The target is an AprI/Inh family metalloprotease inhibitor from Microvirga, and the binder is a nanobody.

Target sequence: MISKDDPGPPAPSAGPAHESPPGVFTAPKRASSFAGSWRATDSKGVSCTIHLSSVSSLDLYKASISKCASESLRNVNTWSFSPDRIVLFSRGSEIAQLSGTEASLRGTLGTSGLALTMTR

Starting nanobody: DVQLVESGGGSVQAGGSLRLSCAASGRTVILRVFAWFRQAPGKEREFVVAIRRSDGATSYADSVKGRFTISVDNAKDTVYLQMNSLKPEDTAVYYCAALAPESYDSPLKFYWGLGTQVTVSS

In silico complex, binder last:
């Protein structure tokens, strides 16, 4: 795990979050665009709360999990992003990749292939 | 693509030292962070240490601080792990890893080596 509290890359800009119009994903996103609390639910209805932080260590952002019934998600500890998707990791192992908006993300769990949604 | 090849593993008595190497090849200019992980039999893989290539910033797992040192030779795209004061609990397969975006608009992902065995006997 590389998410210890050592110095990491600069924090994302403090400016207001920018969001593309619904259904169009055209603008770059910052970590702050996806940061915050999310409800994650897989296709079997198993859910967790995922907290995505804007605090980084060595180019990965910190994450934590609470109220979690999913064995796949319970050890997620870091995340990364691009303009159109996020990736969740547990100790360097990719757990899920999701795409969508700042309010609704969809993807799959890497270990089981189950569909995964994140909403807020 | 990117490939990572570890070397330098072996057997050593407790208190001894080993130096691991990991050579990166392929699209190495995209690699931002090198890391070492390890996995002991029957345990989950765990983080050991990482170094960011751009500024040399490091992060060490508490269990190895003061005993292990990571370094990088950017000209050779090679990362090293100097392991001193080795203990039997350091016995594991050690994996080199690197963090990079696969493409311009991709999130960062890990690339993995095949691992090298380290065995520390009492």

Every structure and every effect on binding described here is computed from models; none has been measured in the laboratory.

Following histidine in place of Arg52 (CDR2) and tyrosine in place of Pro107 (CDR3), counting straight along the chain, how does the binder compare with the parent, the best design so far, in predicted binding? In the parent, Arg52 lies against the target's Leu58 and forms a salt bridge with its Asp59. Pro107 nestles among the target's Ser80, Phe81, Ser82, Arg85 and Val87.

It is predicted to bind far worse, so the parent stays. The model finds no reliable placement for either new residue. Histidine is shorter than arginine and mostly uncharged, so a weakened link to Asp59 may contribute, but the two replacements can't be separated.

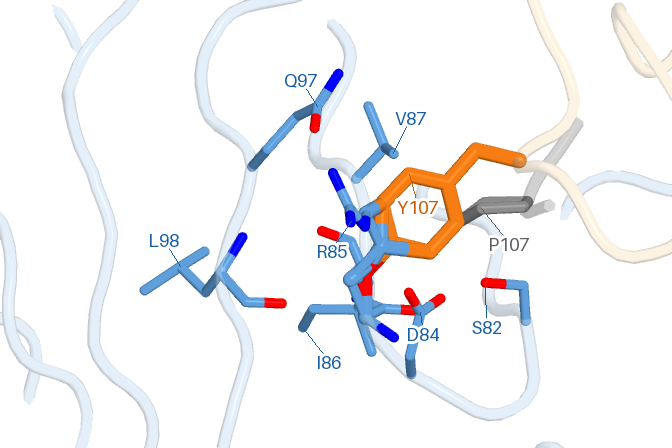
Tyrosine in place of Pro107, with the old side chain gray, the new one orange and target residues including Ser82, Arg85 and Val87 blue. The close-ups each come from a single predicted structure, whose polar contacts are dashed; the description keeps to bonds found in a majority of the models.

Does the pair of tryptophan in place of Ser59 (CDR2) and threonine in place of Phe110 (CDR3) make this binder stickier to the target? Ser59 rests on the target's Leu58, while Phe110 covers Leu60, Phe89 and Gly92.

No, the model expects it to be far less sticky, and the parent is kept. Neither new side chain is placed with confidence. Threonine has no aromatic ring to cover that greasy patch, which is a likely part of the loss; tryptophan's share is unknown.

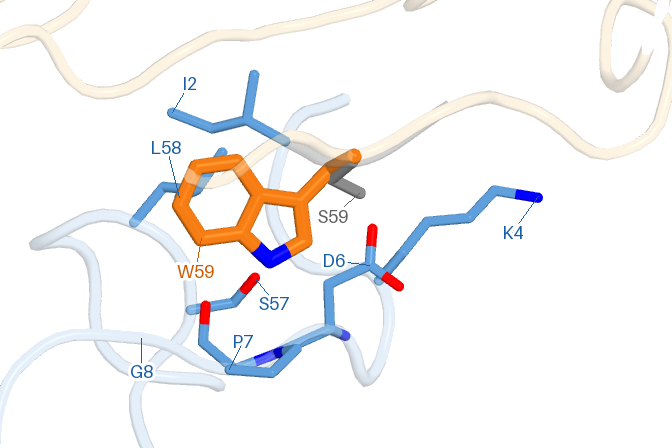
Tryptophan in place of Ser59, laid onto the earlier design's pose, near the target's Pro7, Ser57 and Leu58.

Briefly: glutamine in place of Val33 (CDR1) with arginine in place of Leu108 (CDR3), and binding? Val33 sits on the target's Leu58 and Asp59. Leu108 leans on Asp59, and its backbone hydrogen-bonds to Ser80.

Predicted binding is badly impaired, and the parent remains. No trustworthy position emerges for either residue. Both replacements put polar or charged groups where greasy side chains had packed, a plausible cause, though the step doesn't show which one matters more.

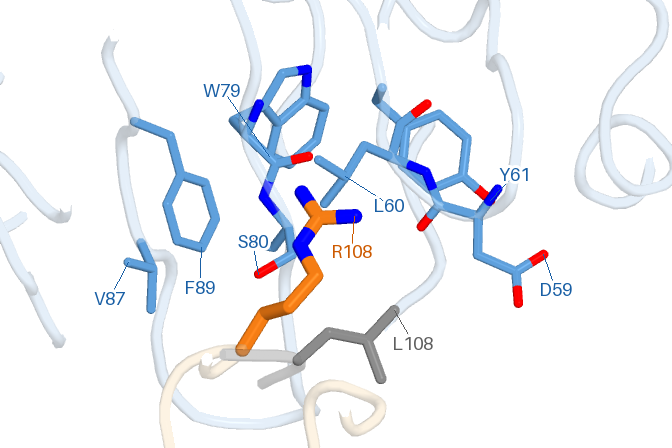
Arginine in place of Leu108, laid onto the earlier design's pose, with the target's Asp59, Ser80 and Phe89 among those drawn.

Is it correct to say that the variant with histidine in place of Asp105 and arginine in place of Lys109, both in CDR3, outperforms the parent in predicted binding? Asp105 offers a backbone hydrogen bond to the target's Ser82, and Lys109 only grazes Phe89.

Correct; it is predicted to outperform, and it becomes the new parent. His105 keeps the backbone bond to Ser82, while Arg109 gains a salt bridge with the target's Glu94. That new pairing of opposite charges probably helps, though histidine's contribution isn't isolated.

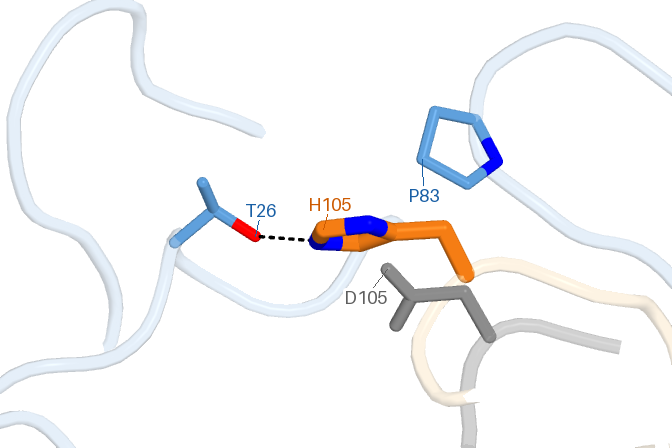
Histidine in place of Asp105, near the target's Thr26 and Pro83.

Does the variant with leucine in place of Ala57 (CDR2) and arginine in place of Leu99 (CDR3) hold on to the target more tightly? Ala57 just reaches the target's Leu58, and Leu99 packs against Leu60.

Seemingly not; its modeled grip loosens severely, and the parent carries on. Neither replacement has a dependable pose. A charged arginine is a poor match for greasy Leu60, which may explain much of this, but leucine at 57 came along too and can't be cleared.

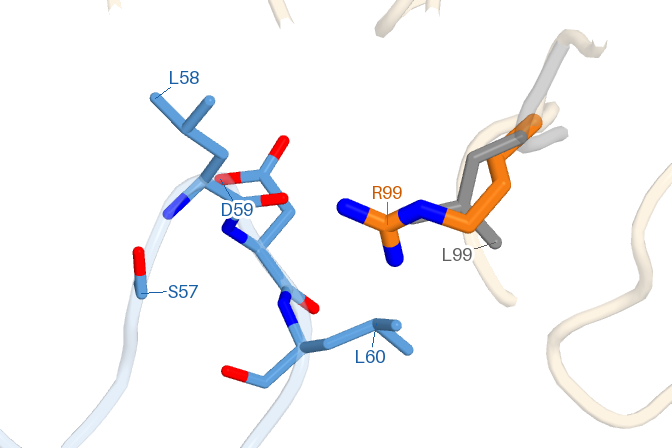
Arginine in place of Leu99, laid onto the earlier design's pose, with the target's Ser57, Leu58, Asp59 and Leu60.

Quick sanity check on asparagine in place of Ser59 plus tyrosine in place of Phe110: predicted gain, loss, or wash? Ser59 still rests on the target's Leu58, and Phe110 still covers Leu60, Phe89 and Gly92.

A wash, by prediction, so the parent is unchanged. Asn59 stays on Leu58 and adds a hydrogen bond to the target's Ser57, yet no overall benefit appears. Tyr110 keeps all three of phenylalanine's contacts, presumably because it keeps an aromatic ring.

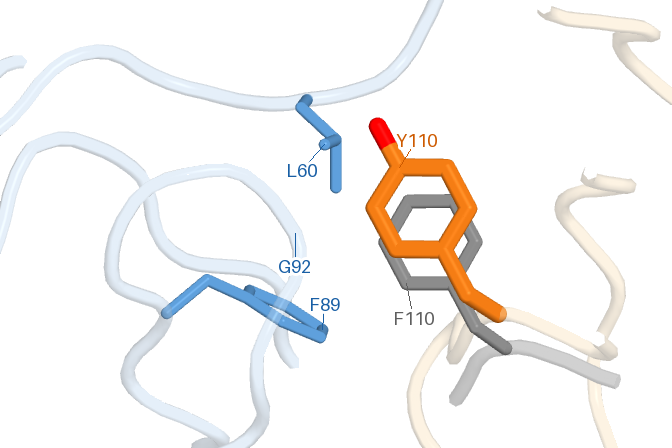
Tyrosine in place of Phe110, beside the target's Leu60, Phe89 and Gly92.

Following three neighboring CDR3 replacements, aspartate in place of His105, proline in place of Leu108 and isoleucine in place of Arg109, how does the binder compare with the parent? His105 has its backbone bond to the target's Ser82, Leu108 packs on Asp59 and bonds through its backbone to Ser80, and Arg109 pairs with Glu94.

It is predicted to bind far worse, and the parent stands. None of the three is placed reliably. Isoleucine carries no charge to pair with Glu94, and proline lacks the backbone N–H of other residues; either could hurt, and the step can't apportion blame.

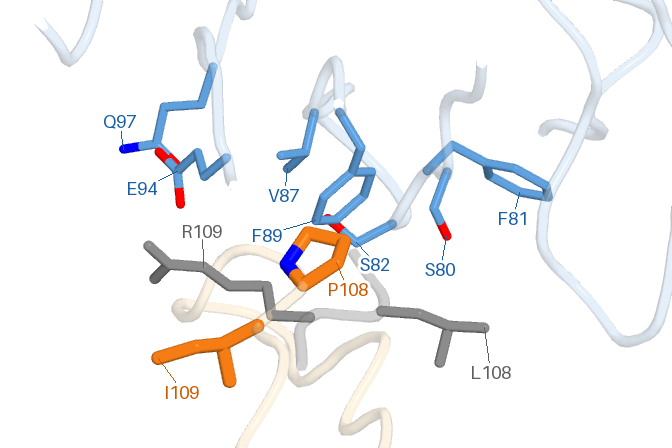
Proline in place of Leu108 and isoleucine in place of Arg109, with the target's Ser80, Phe89 and Glu94 among those drawn.

Does the combination of leucine in place of Ile51, isoleucine in place of Thr58 (both CDR2) and tyrosine in place of Leu99 (CDR3) make this binder stickier? Ile51 and Thr58 merely skim the target's Leu58; Leu99 packs on Leu60.

No, it is predicted to be less sticky, and the parent is retained. Tyr99 stays on Leu60 and hydrogen-bonds to the backbone of Leu58, Leu51 still skims Leu58, and Ile58 touches nothing steadily. Elsewhere, Arg45 gains bonds to the target's Arg91, but His105 loses its bond to Ser82 and Ser106 loses one to Arg85. This mixture doesn't settle the cause.

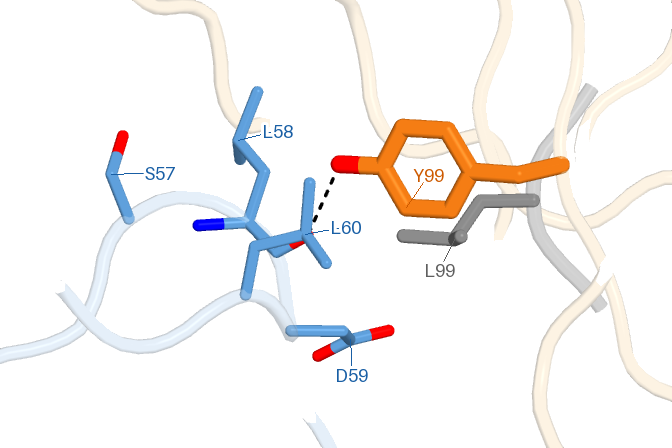
Tyrosine in place of Leu99, near the target's Ser57, Leu58, Asp59 and Leu60.

Briefly: glutamine in place of Pro101 with tyrosine in place of His105, both in CDR3, and binding? Pro101 has no steady contact with the target, while His105 holds Ser82 through its backbone.

Predicted binding improves, and this variant becomes the parent. The pose shifts: Tyr105 gives up the bond to Ser82 and packs on the target's Pro83, while Ser106 loses its bond to Arg85. Gln101 still touches nothing steadily. An aromatic ring against proline is a favorable pairing and may outweigh the lost bonds.

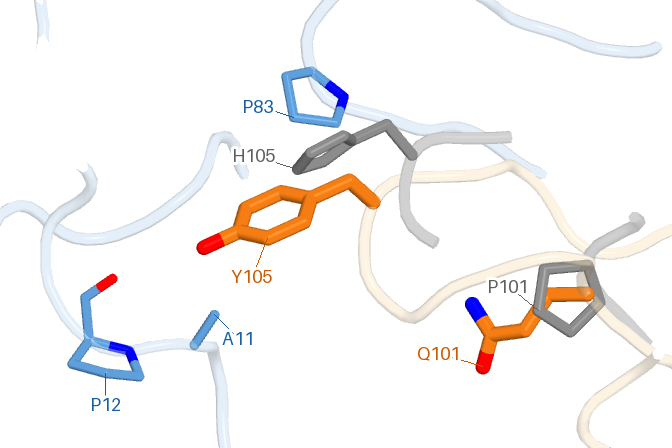
Tyrosine in place of His105 and glutamine in place of Pro101, with the old binder laid onto the new pose, near the target's Ala11, Pro12 and Pro83.

Is it correct to say that the variant with phenylalanine in place of Ser59 and methionine in place of Leu99 outperforms the parent in predicted binding? Ser59 sits on the target's Leu58, Leu99 on Leu60.

Incorrect; it is predicted to underperform, and the parent holds. Both new residues keep those same contacts, but the pose moves. Val33 comes off Leu58, while Ser106 regains its bond to Arg85. The bulkier phenylalanine may disturb the fit, though the contacts alone don't prove it.

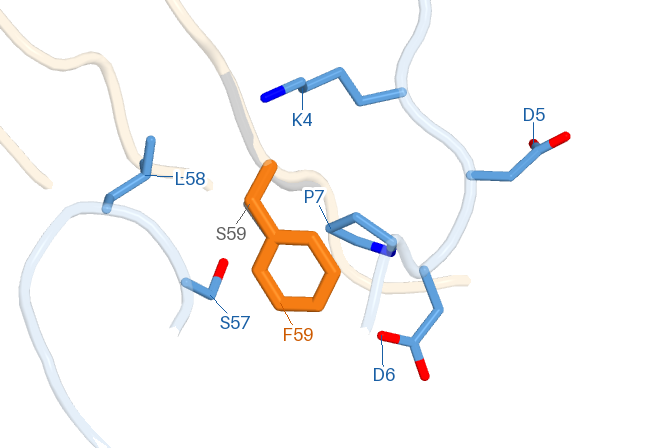
Phenylalanine in place of Ser59, with the old binder laid onto the new pose, near the target's Pro7, Ser57 and Leu58.

Does the variant with histidine in place of Arg52, tryptophan in place of Tyr104 and asparagine in place of Leu108 hold on more tightly? Arg52 packs on the target's Leu58 and pairs with Asp59. Tyr104, in CDR3, lies on Gly8, and Leu108 packs on Asp59 with a backbone bond to Ser80.

Seemingly not; its predicted grip weakens drastically, and the parent stays. No replacement is placed with confidence. Polar asparagine is a weak substitute for greasy leucine, one possible reason among three entangled changes.

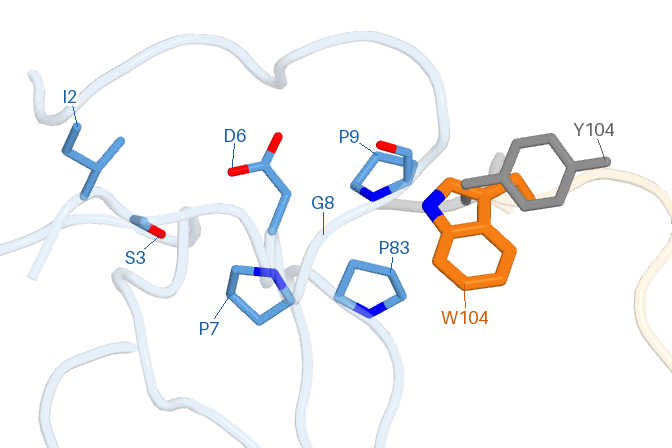
Tryptophan in place of Tyr104, with the target's Pro7, Gly8 and Pro83 among those drawn.

Quick sanity check on leucine in place of Arg32 (CDR1) plus serine in place of Tyr105: predicted gain, loss, or wash? Arg32 packs on the target's Pro7 and forms a salt bridge with Asp59; Tyr105 packs on Pro83.

A large loss, by prediction, so the parent is kept. In a shifted pose, Leu32 scarcely meets Asp59, and Ser105 only brushes Ser82 and Pro83. Leucine can't form a salt bridge and serine has no ring, so both probably contribute, in unknown proportion.

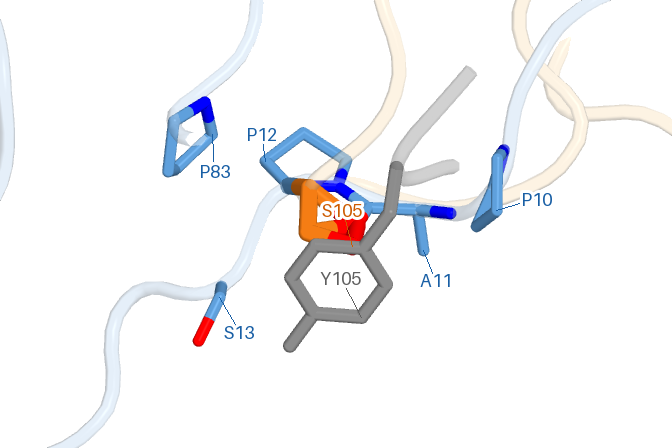
Serine in place of Tyr105, near the target's Pro10, Pro12 and Pro83.

Following aspartate in place of Tyr105 and lysine in place of Arg109, how does the binder compare with the parent? Tyr105 packs on the target's Pro83, and Arg109 pairs with Glu94.

It is predicted to bind worse, and the parent remains. Asp105 still reaches Pro83, but Lys109 makes no steady contact. The pose shifts, with Arg32 and Val33 now packing on Asp59, Pro107 leaving Phe81 and Val87, and Leu108 losing its backbone bond to Ser80. The missing salt bridge to Glu94 is a likely factor, although lysine has the same charge.

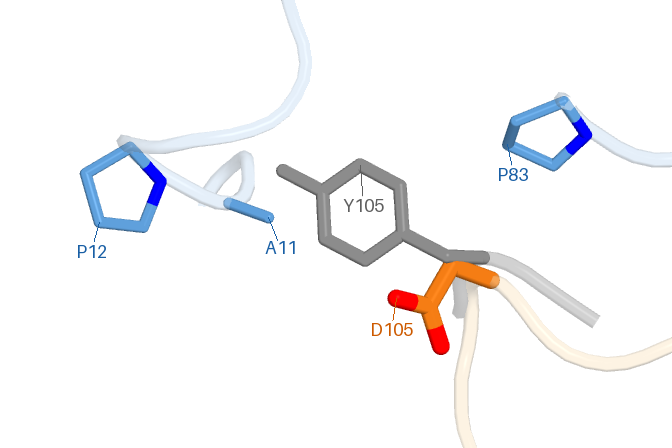
Aspartate in place of Tyr105, near the target's Ala11, Pro12 and Pro83.

Does the trio of isoleucine in place of Leu31 (CDR1), arginine in place of Ala57 (CDR2) and histidine in place of Tyr105 (CDR3) make this binder stickier? Leu31 has no steady contact, Ala57 just reaches the target's Leu58, and Tyr105 packs on Pro83.

Yes, stickier by prediction, and it becomes the parent. Arg57 now packs on Leu58. His105 stays on Pro83 and adds backbone bonds to Ser82 and Asp84, while Ser106 also bonds to Ser82 through its backbone. Pro107 trades Phe81, Ser82 and Val87 for Gln97, and Ile31 remains without contact. Arginine's longer side chain probably explains the fuller contact at 57, but the gain belongs to the trio.

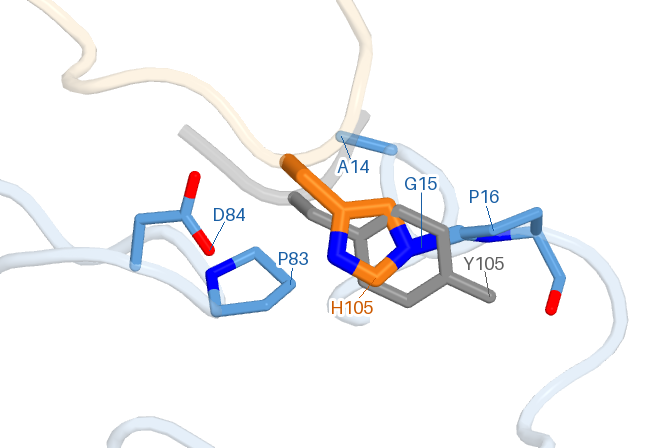
Histidine in place of Tyr105, with the old binder laid onto the new pose, near the target's Pro16, Pro83 and Asp84.

Briefly: serine in place of Arg52 with histidine in place of Arg109, and binding? Arg52 packs on the target's Leu58 and pairs with Asp59; Arg109 pairs with Glu94.

Predicted binding is heavily impaired, and the parent stays. Neither residue gets a believable placement. Serine is uncharged and histidine mostly so, which probably weakens both salt bridges.

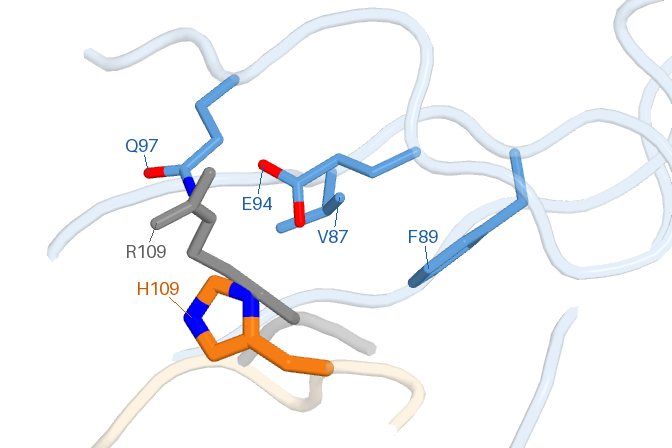
Histidine in place of Arg109, with the target's Val87, Phe89, Glu94 and Gln97.

Is it correct to say that the variant with aspartate in place of Ser106, methionine in place of Arg109 and proline in place of Phe110, all in CDR3, outperforms the parent? Ser106 bonds to the target's Ser82 through its backbone, Arg109 pairs with Glu94, and Phe110 covers Leu60, Phe89 and Gly92.

Incorrect; it is predicted to underperform by a wide margin, and the parent is kept. No reliable pose emerges for any of the three. Methionine has no charge for Glu94 and proline no aromatic ring, so both may cost binding; aspartate's effect is unclear.

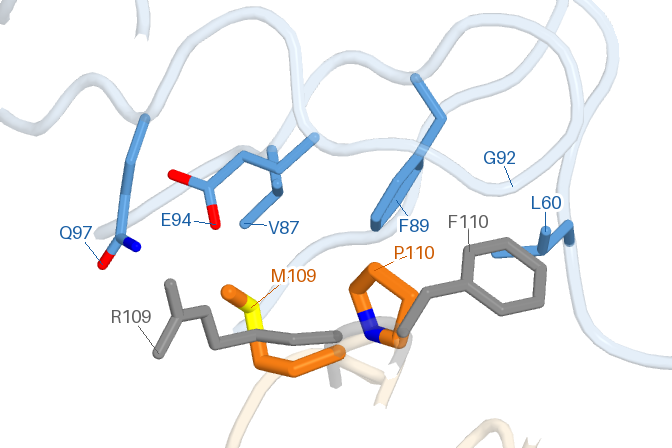
Methionine in place of Arg109 and proline in place of Phe110, with the target's Leu60, Phe89 and Glu94 among those drawn.

The best design is therefore the one carrying Ile31, Arg57, Gln101, His105 and Arg109, predicted to bind far better than the start.

Final sequence: DVQLVESGGGSVQAGGSLRLSCAASGRTVIIRVFAWFRQAPGKEREFVVAIRRSDGRTSYADSVKGRFTISVDNAKDTVYLQMNSLKPEDTAVYYCAALAQESYHSPLRFYWGLGTQVTVSS

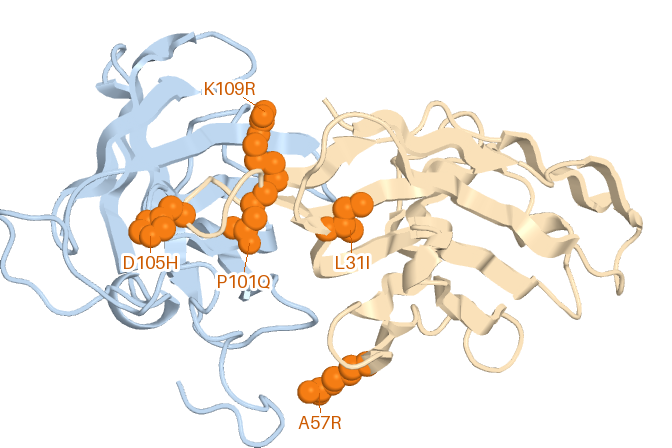
The whole final complex, target pale blue and binder pale orange, with the side chains that differ from the start as orange spheres.

What does this target want from a binder? The predictions favor arginines facing its acids: Arg32 and Arg52 toward Asp59, and Arg109 toward Glu94. Every variant that replaces one of them fares worse, always alongside other changes. At 109, even lysine falls short.

They also favor an aromatic residue at 110, where phenylalanine and tyrosine do equally well within their pairings, and leucine at 99 and 108. Arginine at 99 looks especially risky, while tyrosine and methionine there accompany milder losses. Position 59 suits something small: serine or asparagine, rather than phenylalanine or tryptophan. Position 57 seems to welcome arginine.

At 105, histidine and tyrosine appear in the improved designs, and contact with Pro83 is a shared theme of the later ones; aspartate and serine are less promising. Pro107 and Val33 are best left alone, though each was replaced only once, and in company. Because nearly all these lessons come from combined replacements, single changes would be the fairest next test.